The target is phosphatidylglycerol/phosphatidylinositol transfer protein DDB_G0282179 isoform X2, from Vigna radiata var. radiata: MEILSSKFFFFSTLCLLCAFTNAAEIRYCDENADYEVSVKGVEISPDPPVRGQPVTMSIDANTVDKLSNAKLVIGVVISGAYIPIETHDLCEVTSCPVSGGDFVITYSPVLFQIYPPARYTVQMKLLDGNNQLTCFEFDFTLALTWVV

The starting binder is an antibody Fv: VH: EVQLQESGPSLVKPSQTLSLTCSVTGDSVDYSSWSWIRKFPGNKLEYMGYIFVNGFTIYHPSLKSRISITRDTSKNQYYLQLNSVTTEDTATYYCASNEWDVWGAGTTVTVSS VL: DIVLTQSPATLSVTPGDSVSLSCRASQSVDKYLHWYQQKSHESPRLLIKYASTLASGIPSRFSGSGSGTDFTLSINSVETEDFGMYFCQQYDYGIYTFGGGTKLEIK

This is the structural model for those sequences.
């Protein structure tokens, strides 16, 4: 019973990111925008994040059109101030080619180890040239932990 | 390990600019984030602001119009500049590390005519 | 802006007494709260992280508890080196803020 529950729970619960996870609640930067890429959810692992260890953010997304040369632009907002962090080619953070439909972006930041403790608002944009395919935000807390 | 030391004037006249230096040893100033915090007479602490690892700054809203925090990687130092000081800026000024577990000894600045 | 209110402002005790110091936030800061000690002529010393985690090198007679808006620093059997100022600090939202402090003094 224990073994079945544990294994079945882990494998059958990828949708926990989508329905019942403690994943961060996302919000679009412009609620009235007609974004070409929709974001279904974000899972943060470990949750809560542990300073001095990698943090992985898994973003469940959907696109109508294929994506070829998009860039993921990442920043944080603290006290109303936007701080740029990183820019990645999309194919560095997901399996390419991205054909229409569902895809997953995986981002594992290192710089969070050196940032001060705070509740951050992470802002992510997906850009294809001048075309903003999506822009969304979620809250992320970096607490103090012991570094060994 | 990491050590921080403040330096600068102990007396500044009203309307002048207060300039302080924090010297960092045991770590590179561009590999972390660094803070300025002050303590007023009467034991009230104020978090003035900090400089992020990438050079961006966050300031206390009441100071935003007259504060500047900068760094110099070649000297391994970061700086506080506070313009147009008044007697209300008389305080002990501290630099502090990213996690606030390491503080400088503090430097007392008196603003007086 | 999150205001932290510490009470009492002054606490007079005899060495060996056990004491509790209060920090109340104007809005929830979850557990994103630190405690510091500052003795005369010294810089602040981090005591308690994340409301309840003892900082490195801090004696076990110190402990922290609470979440949301109400936080407590406890000192079991106060020693003579414990006299001084105690501050709480929040790091949940916006610019970080400190409480007004509690002075722990000998009776």
């Amino acid at each position: 019973m224990e073994i079945l529950s544990s294994k079945f729970f882990f494998f059958s619960t990828l949708c926990l990111l989508c329905a019942f996870t403690n994943a961060a609640e996302i919000r679009y930067c412009d609620e009235n925008a007609d974004y070409e890429v929709s974001v279904k959810g974000v899972e943060i692992s470990p949750d809560p994040p542990v300073r001095g260890q990698p943090v992985t953010m898994s973003i469940d997304a959907n696109t109508v059109d294929k994506l070829s040369n998009a860039k993921l632009v990442i920043g944080v907002v603290i006290s109303g101030a936007y701080i740029p962090i990183e820019t990645h080619d999309l194919c560095e953070v997901t399996s390419c080619p991205v054909s229409g439909g569902d895809f997953v972006i995986t981002y594992s930041p290192v710089l969070f180890q050196i940032y001060p403790p705070a509740r951050y608002t992470v802002q992510m944009k997906l850009l294809d040239g001048n075309n903003q395919l999506t822009c969304f935000e979620f809250d992320f807390t970096l607490a103090l932990t012991w570094v060994v | 390990e990491v050590q921080l030391q403040e330096s600068g004037p102990s007396l500044v006249k009203p309307s002048q600019t207060l300039s302080l230096t924090c010297s960092v040893t045991g770590d590179s100033v561009d590999y972390s984030s660094w803070s300025w915090i002050r303590k007023f007479p009467g034991n009230k602490l104020e978090y003035m602001g900090y400089i992020f690892v990438n050079g961006f700054t966050i300031y206390h809203p009441s100071l935003k119009s007259r504060i500047s925090i900068t760094r110099d990687t070649s000297k391994n130092q970061y700086y506080l500049q506070l313009n147009s000081v008044t007697t209300e800026d008389t305080a002990t000024y501290y630099c502090a590390s990213n996690e606030w577990d390491v503080w400088g000894a503090g430097t007392t600045v008196t603003v007086s005519s | 802006d999150i205001v932290l209110t510490q009470s009492p402002a002054t606490l007079s005790v005899t060495p060996g007494d056990s004491v509790s110091l209060s920090c109340r936030a104007s809005q929830s800061v979850d557990k994103y709260l630190h405690w510091y000690q500052q003795k005369s002529h010294e810089s602040p010393r981090l005591l308690i992280k994340y409301a309840s985690t003892l900082a490195s090198g801090i004696p076990s007679r110190f402990s922290g508890s609470g979440s949301g808006t109400d936080f407590t620093l406890s000192i079991n059997s106060v020693e003579t080196e414990d006299f001084g100022m105690y501050f709480c600090q929040q790091y949940d939202y916006g610019i970080y803020t400190f409480g007004g402090g509690t002075k722990l003094e000998i009776k």

The site centers on a largely nonpolar target loop, I114 to P117. VH also covers I78, I83 and P84 and reaches R51, while VL meets R119 and T141. Antibody residues are marked VH or VL, unmarked residues are the target's, and numbering runs sequentially along each chain.

All structures and effects here come from computation, not experiment. Each design modifies the best so far, the template, and only an improvement replaces it.

## Design 1

VH Y31S + VL Y96I replaces two tyrosines: the first grazes I114, and the second hydrogen-bonds to the P117 backbone. Variant and template are predicted to bind about equally. VL I96 loses its hold on the target, but new contacts from VH I58 to I78 and VL I95 to S79 may compensate. The template stays.

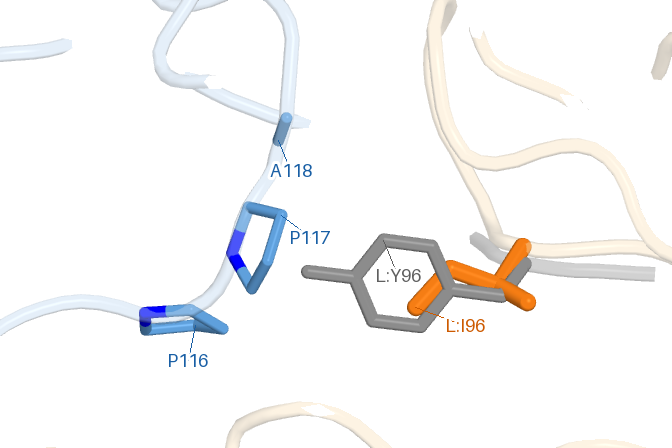
VL Y96I is shown near P117, with the old side chain gray, the new orange and target residues blue. These views use one predicted model apiece and draw its polar contacts as dashes; the discussion ignores those that don't recur across predictions.

## Design 2

In VH I58F + VL S56R + VL Y91L, the original isoleucine touches I83, the serine has no stable partner, and the tyrosine rests on P117. Predicted affinity comes out behind the template's. No reliable binding pose emerges, so contacts cannot explain why.

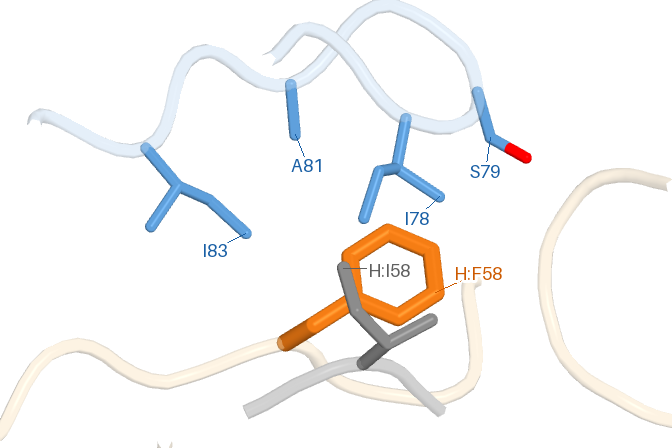
VH I58F is shown with I78 and I83.

## Design 3

VH N98G + VL Y32F + VL Y91R alters residues that, respectively, hydrogen-bond to the I114 and Y115 backbone, hydrogen-bond to T141, and contact P117. The combination seems to diminish modelled affinity. The pose is again uncertain, leaving the cause open.

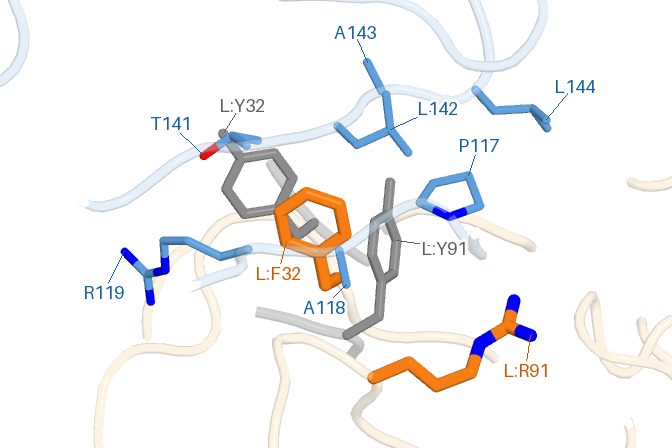
VL Y32F + VL Y91R appears with P117, R119 and T141.

## Design 4

VH V53P changes a CDR-H2 valine lying against I114 and Y115. The variant is predicted to bind far tighter and becomes the template. Proline keeps both partners, while VL Y50 gains T145 and VL I95 gains S79. Its ring restricts the backbone, which may hold the loop in a favorable shape.

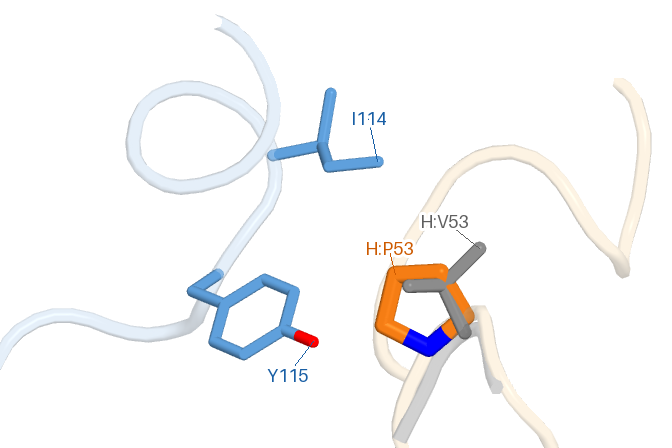
VH V53P is shown beside I114 and Y115.

## Design 5

VH S33F + VH F56Y enlarges a CDR-H1 serine touching P116 and adds a hydroxyl to a ring on I83 and P84. Computed affinity comes out ahead, so both substitutions are kept. VH F33 spans Y115, P116 and P117, and VH Y56 retains the old partners. Broader nonpolar coverage plausibly outweighs losses such as the bond from VH N98 to Y115, though neither substitution is tested alone.

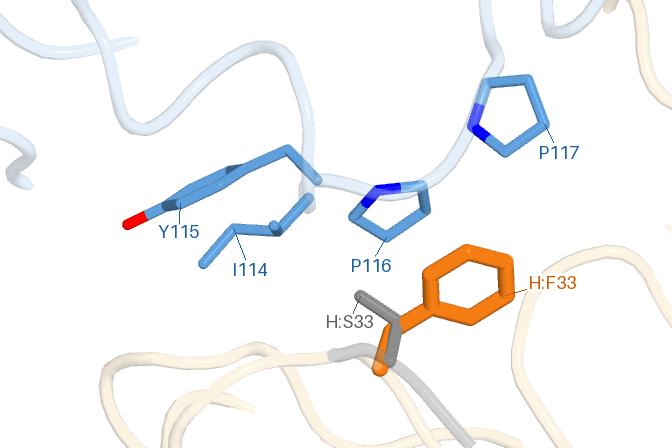
VH S33F appears with the I114 to P117 loop.

## Design 6

VH F52V + VL Y32F shrinks a residue contacting I78, I83, Y115 and P116, and removes the hydroxyl from one on T141 and A143. The pair is predicted to diminish affinity. VH V52 merely brushes Y115 and VL F32 keeps only T141, so either could be responsible.

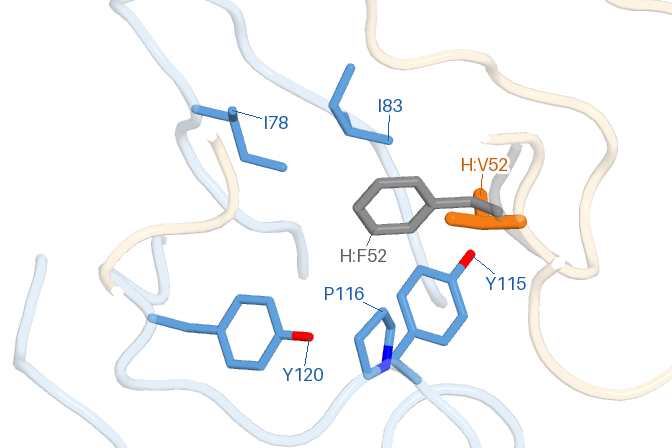
VH F52V is shown among I78, I83, Y115 and P116.

## Design 7

VH I58V + VL Y32F trims an isoleucine resting on I78 and again alters the tyrosine on T141 and A143. Predicted binding is far weaker than the template's. VH V58 still reaches I78, but VL F32 now meets A118, R119 and T141. VL Y96 loses its bond to P117 and VH W100 leaves L144, suggesting that small deletions can unsettle other loops.

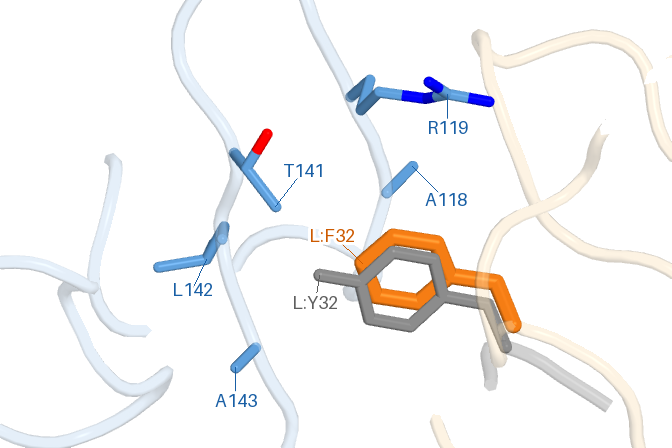
VL Y32F appears with A118, R119, T141 and A143.

## Design 8

VH Y31I + VH P53G + VL Y96I replaces residues contacting I114, the I114 and Y115 pair, and P117, respectively. Expected affinity falls behind the template's. None of the replacements makes a lasting contact, and the antibody shifts. Flexible glycine may undo the proline's restraint, but its effect is not isolated.

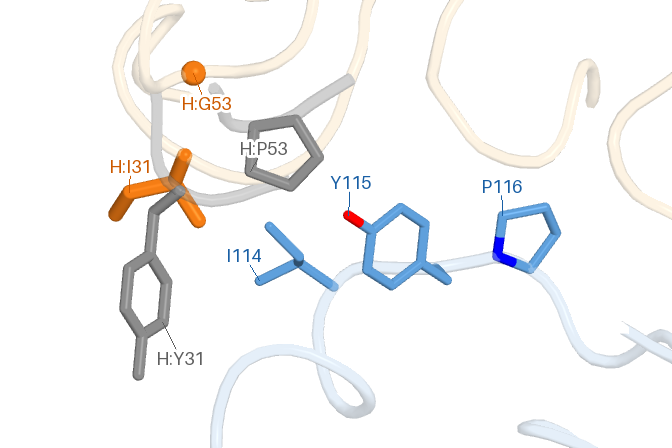
VH Y31I + VH P53G is shown near I114 and Y115.

## Design 9

VL D92N + VL I95L + VL Y96N changes CDR-L3 residues that form a salt bridge with R119, touch S79 and hydrogen-bond to P117, respectively. Together they seem to diminish computed affinity sharply. VL N92 keeps only a backbone bond to R119, VL L95 grazes S79, and VL N96 disengages. The lost charge may contribute, even though VL D30 now pairs with R119.

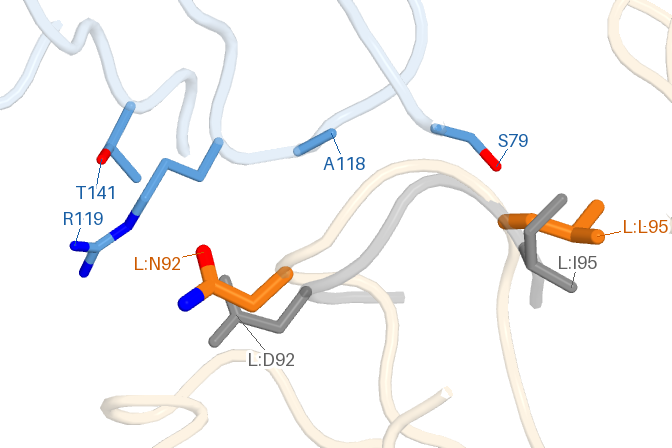
VL D92N + VL I95L appears with S79 and R119.

## Design 10

VH E99T + VL Y32F replaces a CDR-H3 glutamate that pairs with R51 and touches L144, along with the tyrosine on T141 and A143. The variant is predicted to bind more weakly. VL F32 keeps both partners, whereas VH T99 scarcely reaches R51 or L144. The broken salt bridge is a likely cause, although the missing hydroxyl may also matter.

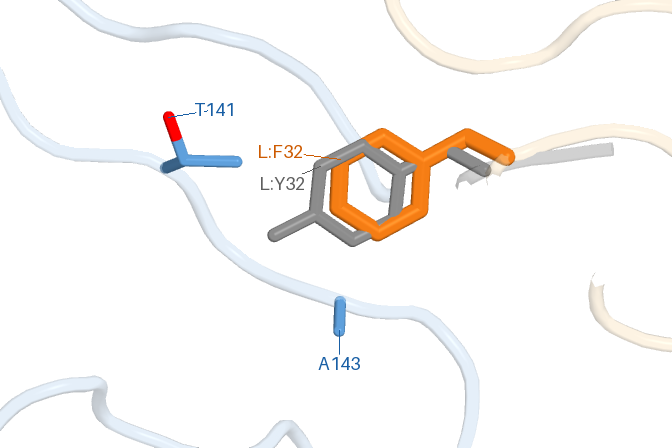
VL Y32F is shown beside T141 and A143.

## Design 11

In VH F52V + VH N54H + VL I95E, the original phenylalanine contacts I78, I83, Y115 and P116, the asparagine hydrogen-bonds to the P84 backbone, and the isoleucine touches S79. Predicted affinity comes out ahead, and all three enter the template.

VH V52 and VH H54 make little or no contact, but VL E95 hydrogen-bonds to the S79 backbone. The pose shifts, giving up some packing on P116 and P117 as VH F33 and VH N98 engage I114 and VH I58 gains I83. The new bond and new seating may explain why VH F52V is tolerated here, but the gain belongs to the combination.

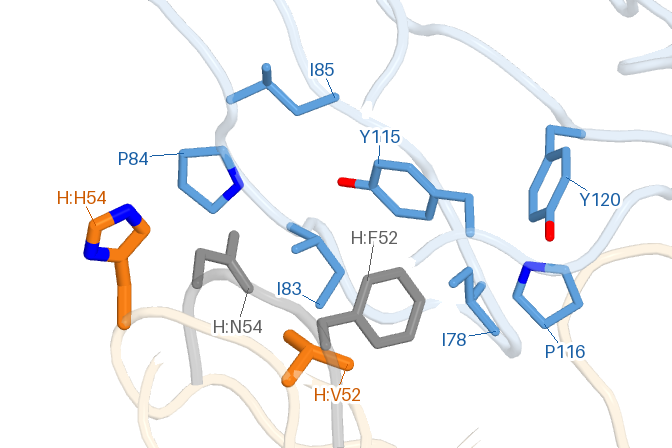
VH F52V + VH N54H appears with I83, P84 and Y115.

## Design 12

VH S32G + VH I58V + VL Y32F trims a serine grazing I114, an isoleucine on I78 and I83, and a tyrosine now on P117, A118 and R119. The set seems to diminish modelled affinity greatly. VH V58 loses I83, VL F32 trades P117 for T141, and VH N98 releases I114. The resemblance to design 7 implicates the shared pair without separating its members.

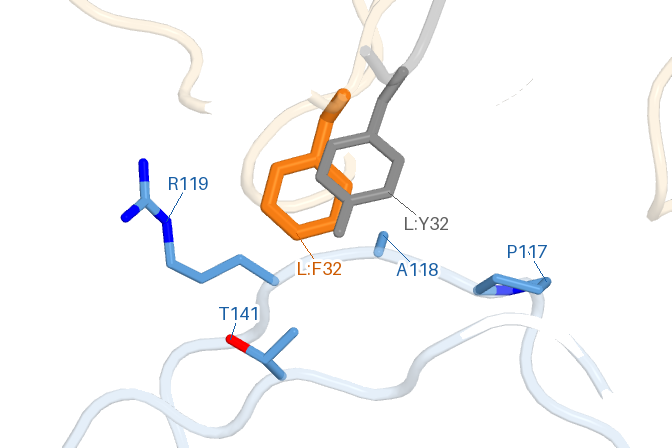
VL Y32F is shown with P117, A118, R119 and T141.

## Design 13

VH F33Y + VL E95R adds a hydroxyl to the ring covering I114 to P116 and reverses the charge of the residue bonded to S79. Predicted binding is far weaker. VH Y33 retains only P116, VL R95 touches S79 without a hydrogen bond, and VH N98 loses its bond to I114. The hydroxyl may fit this nonpolar loop poorly, and an arginine side chain cannot replace glutamate as a hydrogen-bond acceptor.

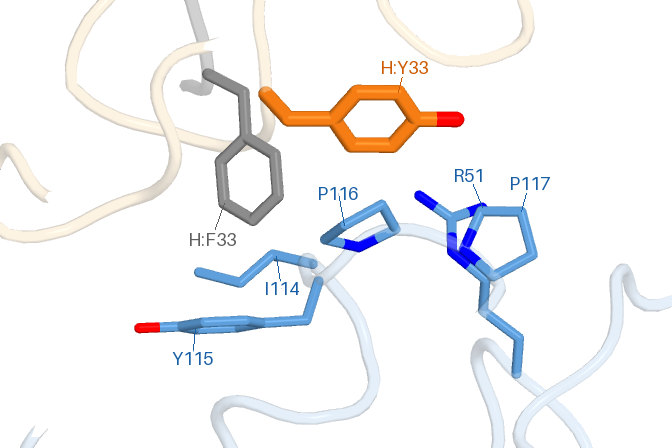
VH F33Y appears with R51 and the I114 to P117 loop.

## Design 14

VH Y56I + VH T57W replaces the ring on I83 and P84 and enlarges a neighbor that just reaches I83. Computed affinity trails the template's. VH W57 settles against I78 and I83, but VH I56 only brushes I83, and hydrogen bonds to I114 and S79 disappear elsewhere. The added bulk apparently cannot repay these losses.

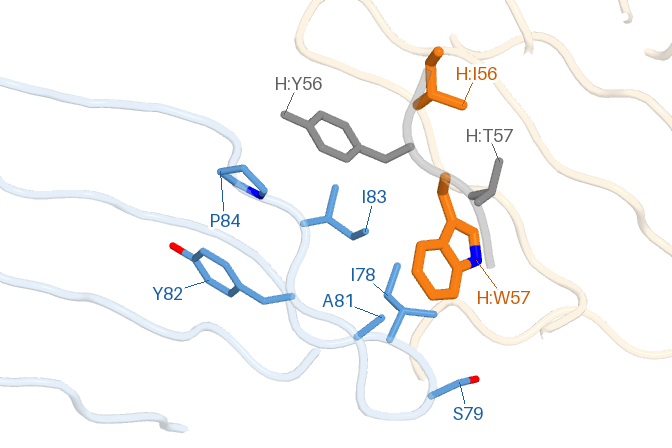
VH Y56I + VH T57W is shown with I78, I83 and P84.

## Design 15

VL D92I replaces the aspartate that forms a salt bridge with R119 and hydrogen-bonds to its backbone. This single substitution is predicted to diminish affinity greatly. Only a bond between backbones remains there, and the pose shifts, drawing VH F33 off I114 and Y115. As design 9 also suggests, the charge pair probably anchors the antibody.

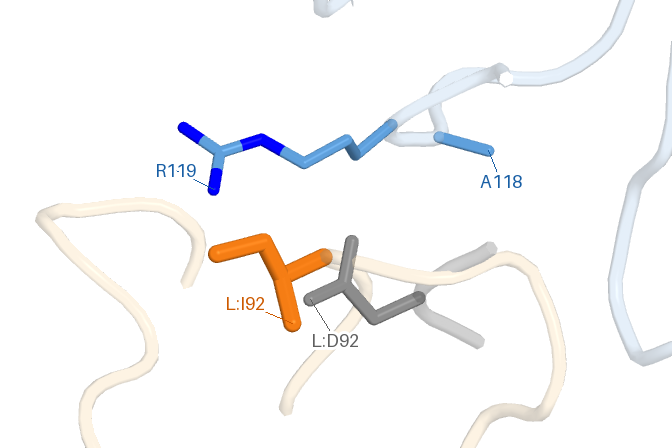
VL D92I appears beside A118 and R119.

## What the target wants

The best is design 11, carrying VH S33F + VH F52V + VH V53P + VH N54H + VH F56Y + VL I95E. Its interface is modelled with confidence, and it is predicted to bind far tighter than the starting antibody: VH: EVQLQESGPSLVKPSQTLSLTCSVTGDSVDYSFWSWIRKFPGNKLEYMGYIVPHGYTIYHPSLKSRISITRDTSKNQYYLQLNSVTTEDTATYYCASNEWDVWGAGTTVTVSS VL: DIVLTQSPATLSVTPGDSVSLSCRASQSVDKYLHWYQQKSHESPRLLIKYASTLASGIPSRFSGSGSGTDFTLSINSVETEDFGMYFCQQYDYGEYTFGGGTKLEIK

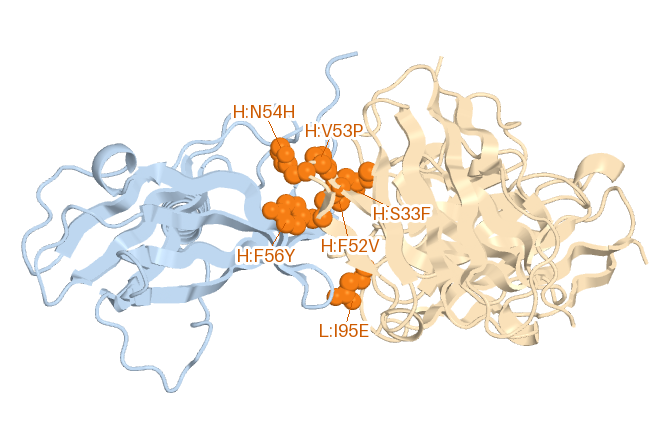
The final complex shows the target in pale blue, the antibody in pale orange and substituted side chains as orange spheres.

The predictions favor a nonpolar center flanked by acidic residues. VH F33, VH P53 and VH W100 cover I114 to P116, with the proline's benefit shown in isolation, and VH N98 hydrogen-bonds to that loop's backbone. Aromatic VH Y56 and branched VH I58 cover the I78, I83 and P84 patch.

Among the acids, VL D92 opposite R119 has the firmest support. VH E99 at R51 and VL E95 at S79 are supported only by combined substitutions. Tyrosines complete the interface: VL Y32 lies along P117 to R119, and the untested VL Y93 contacts R119, Y120 and D139.

The predictions disfavor removing those acids, trimming VH Y56 or VH I58, and introducing VH F33Y or VH P53G. Every design containing VL Y32F also falls behind. Except at VL D92, these cautions rest on combinations, and VH F52V shows that one substitution can accompany a loss in one setting and a gain in another.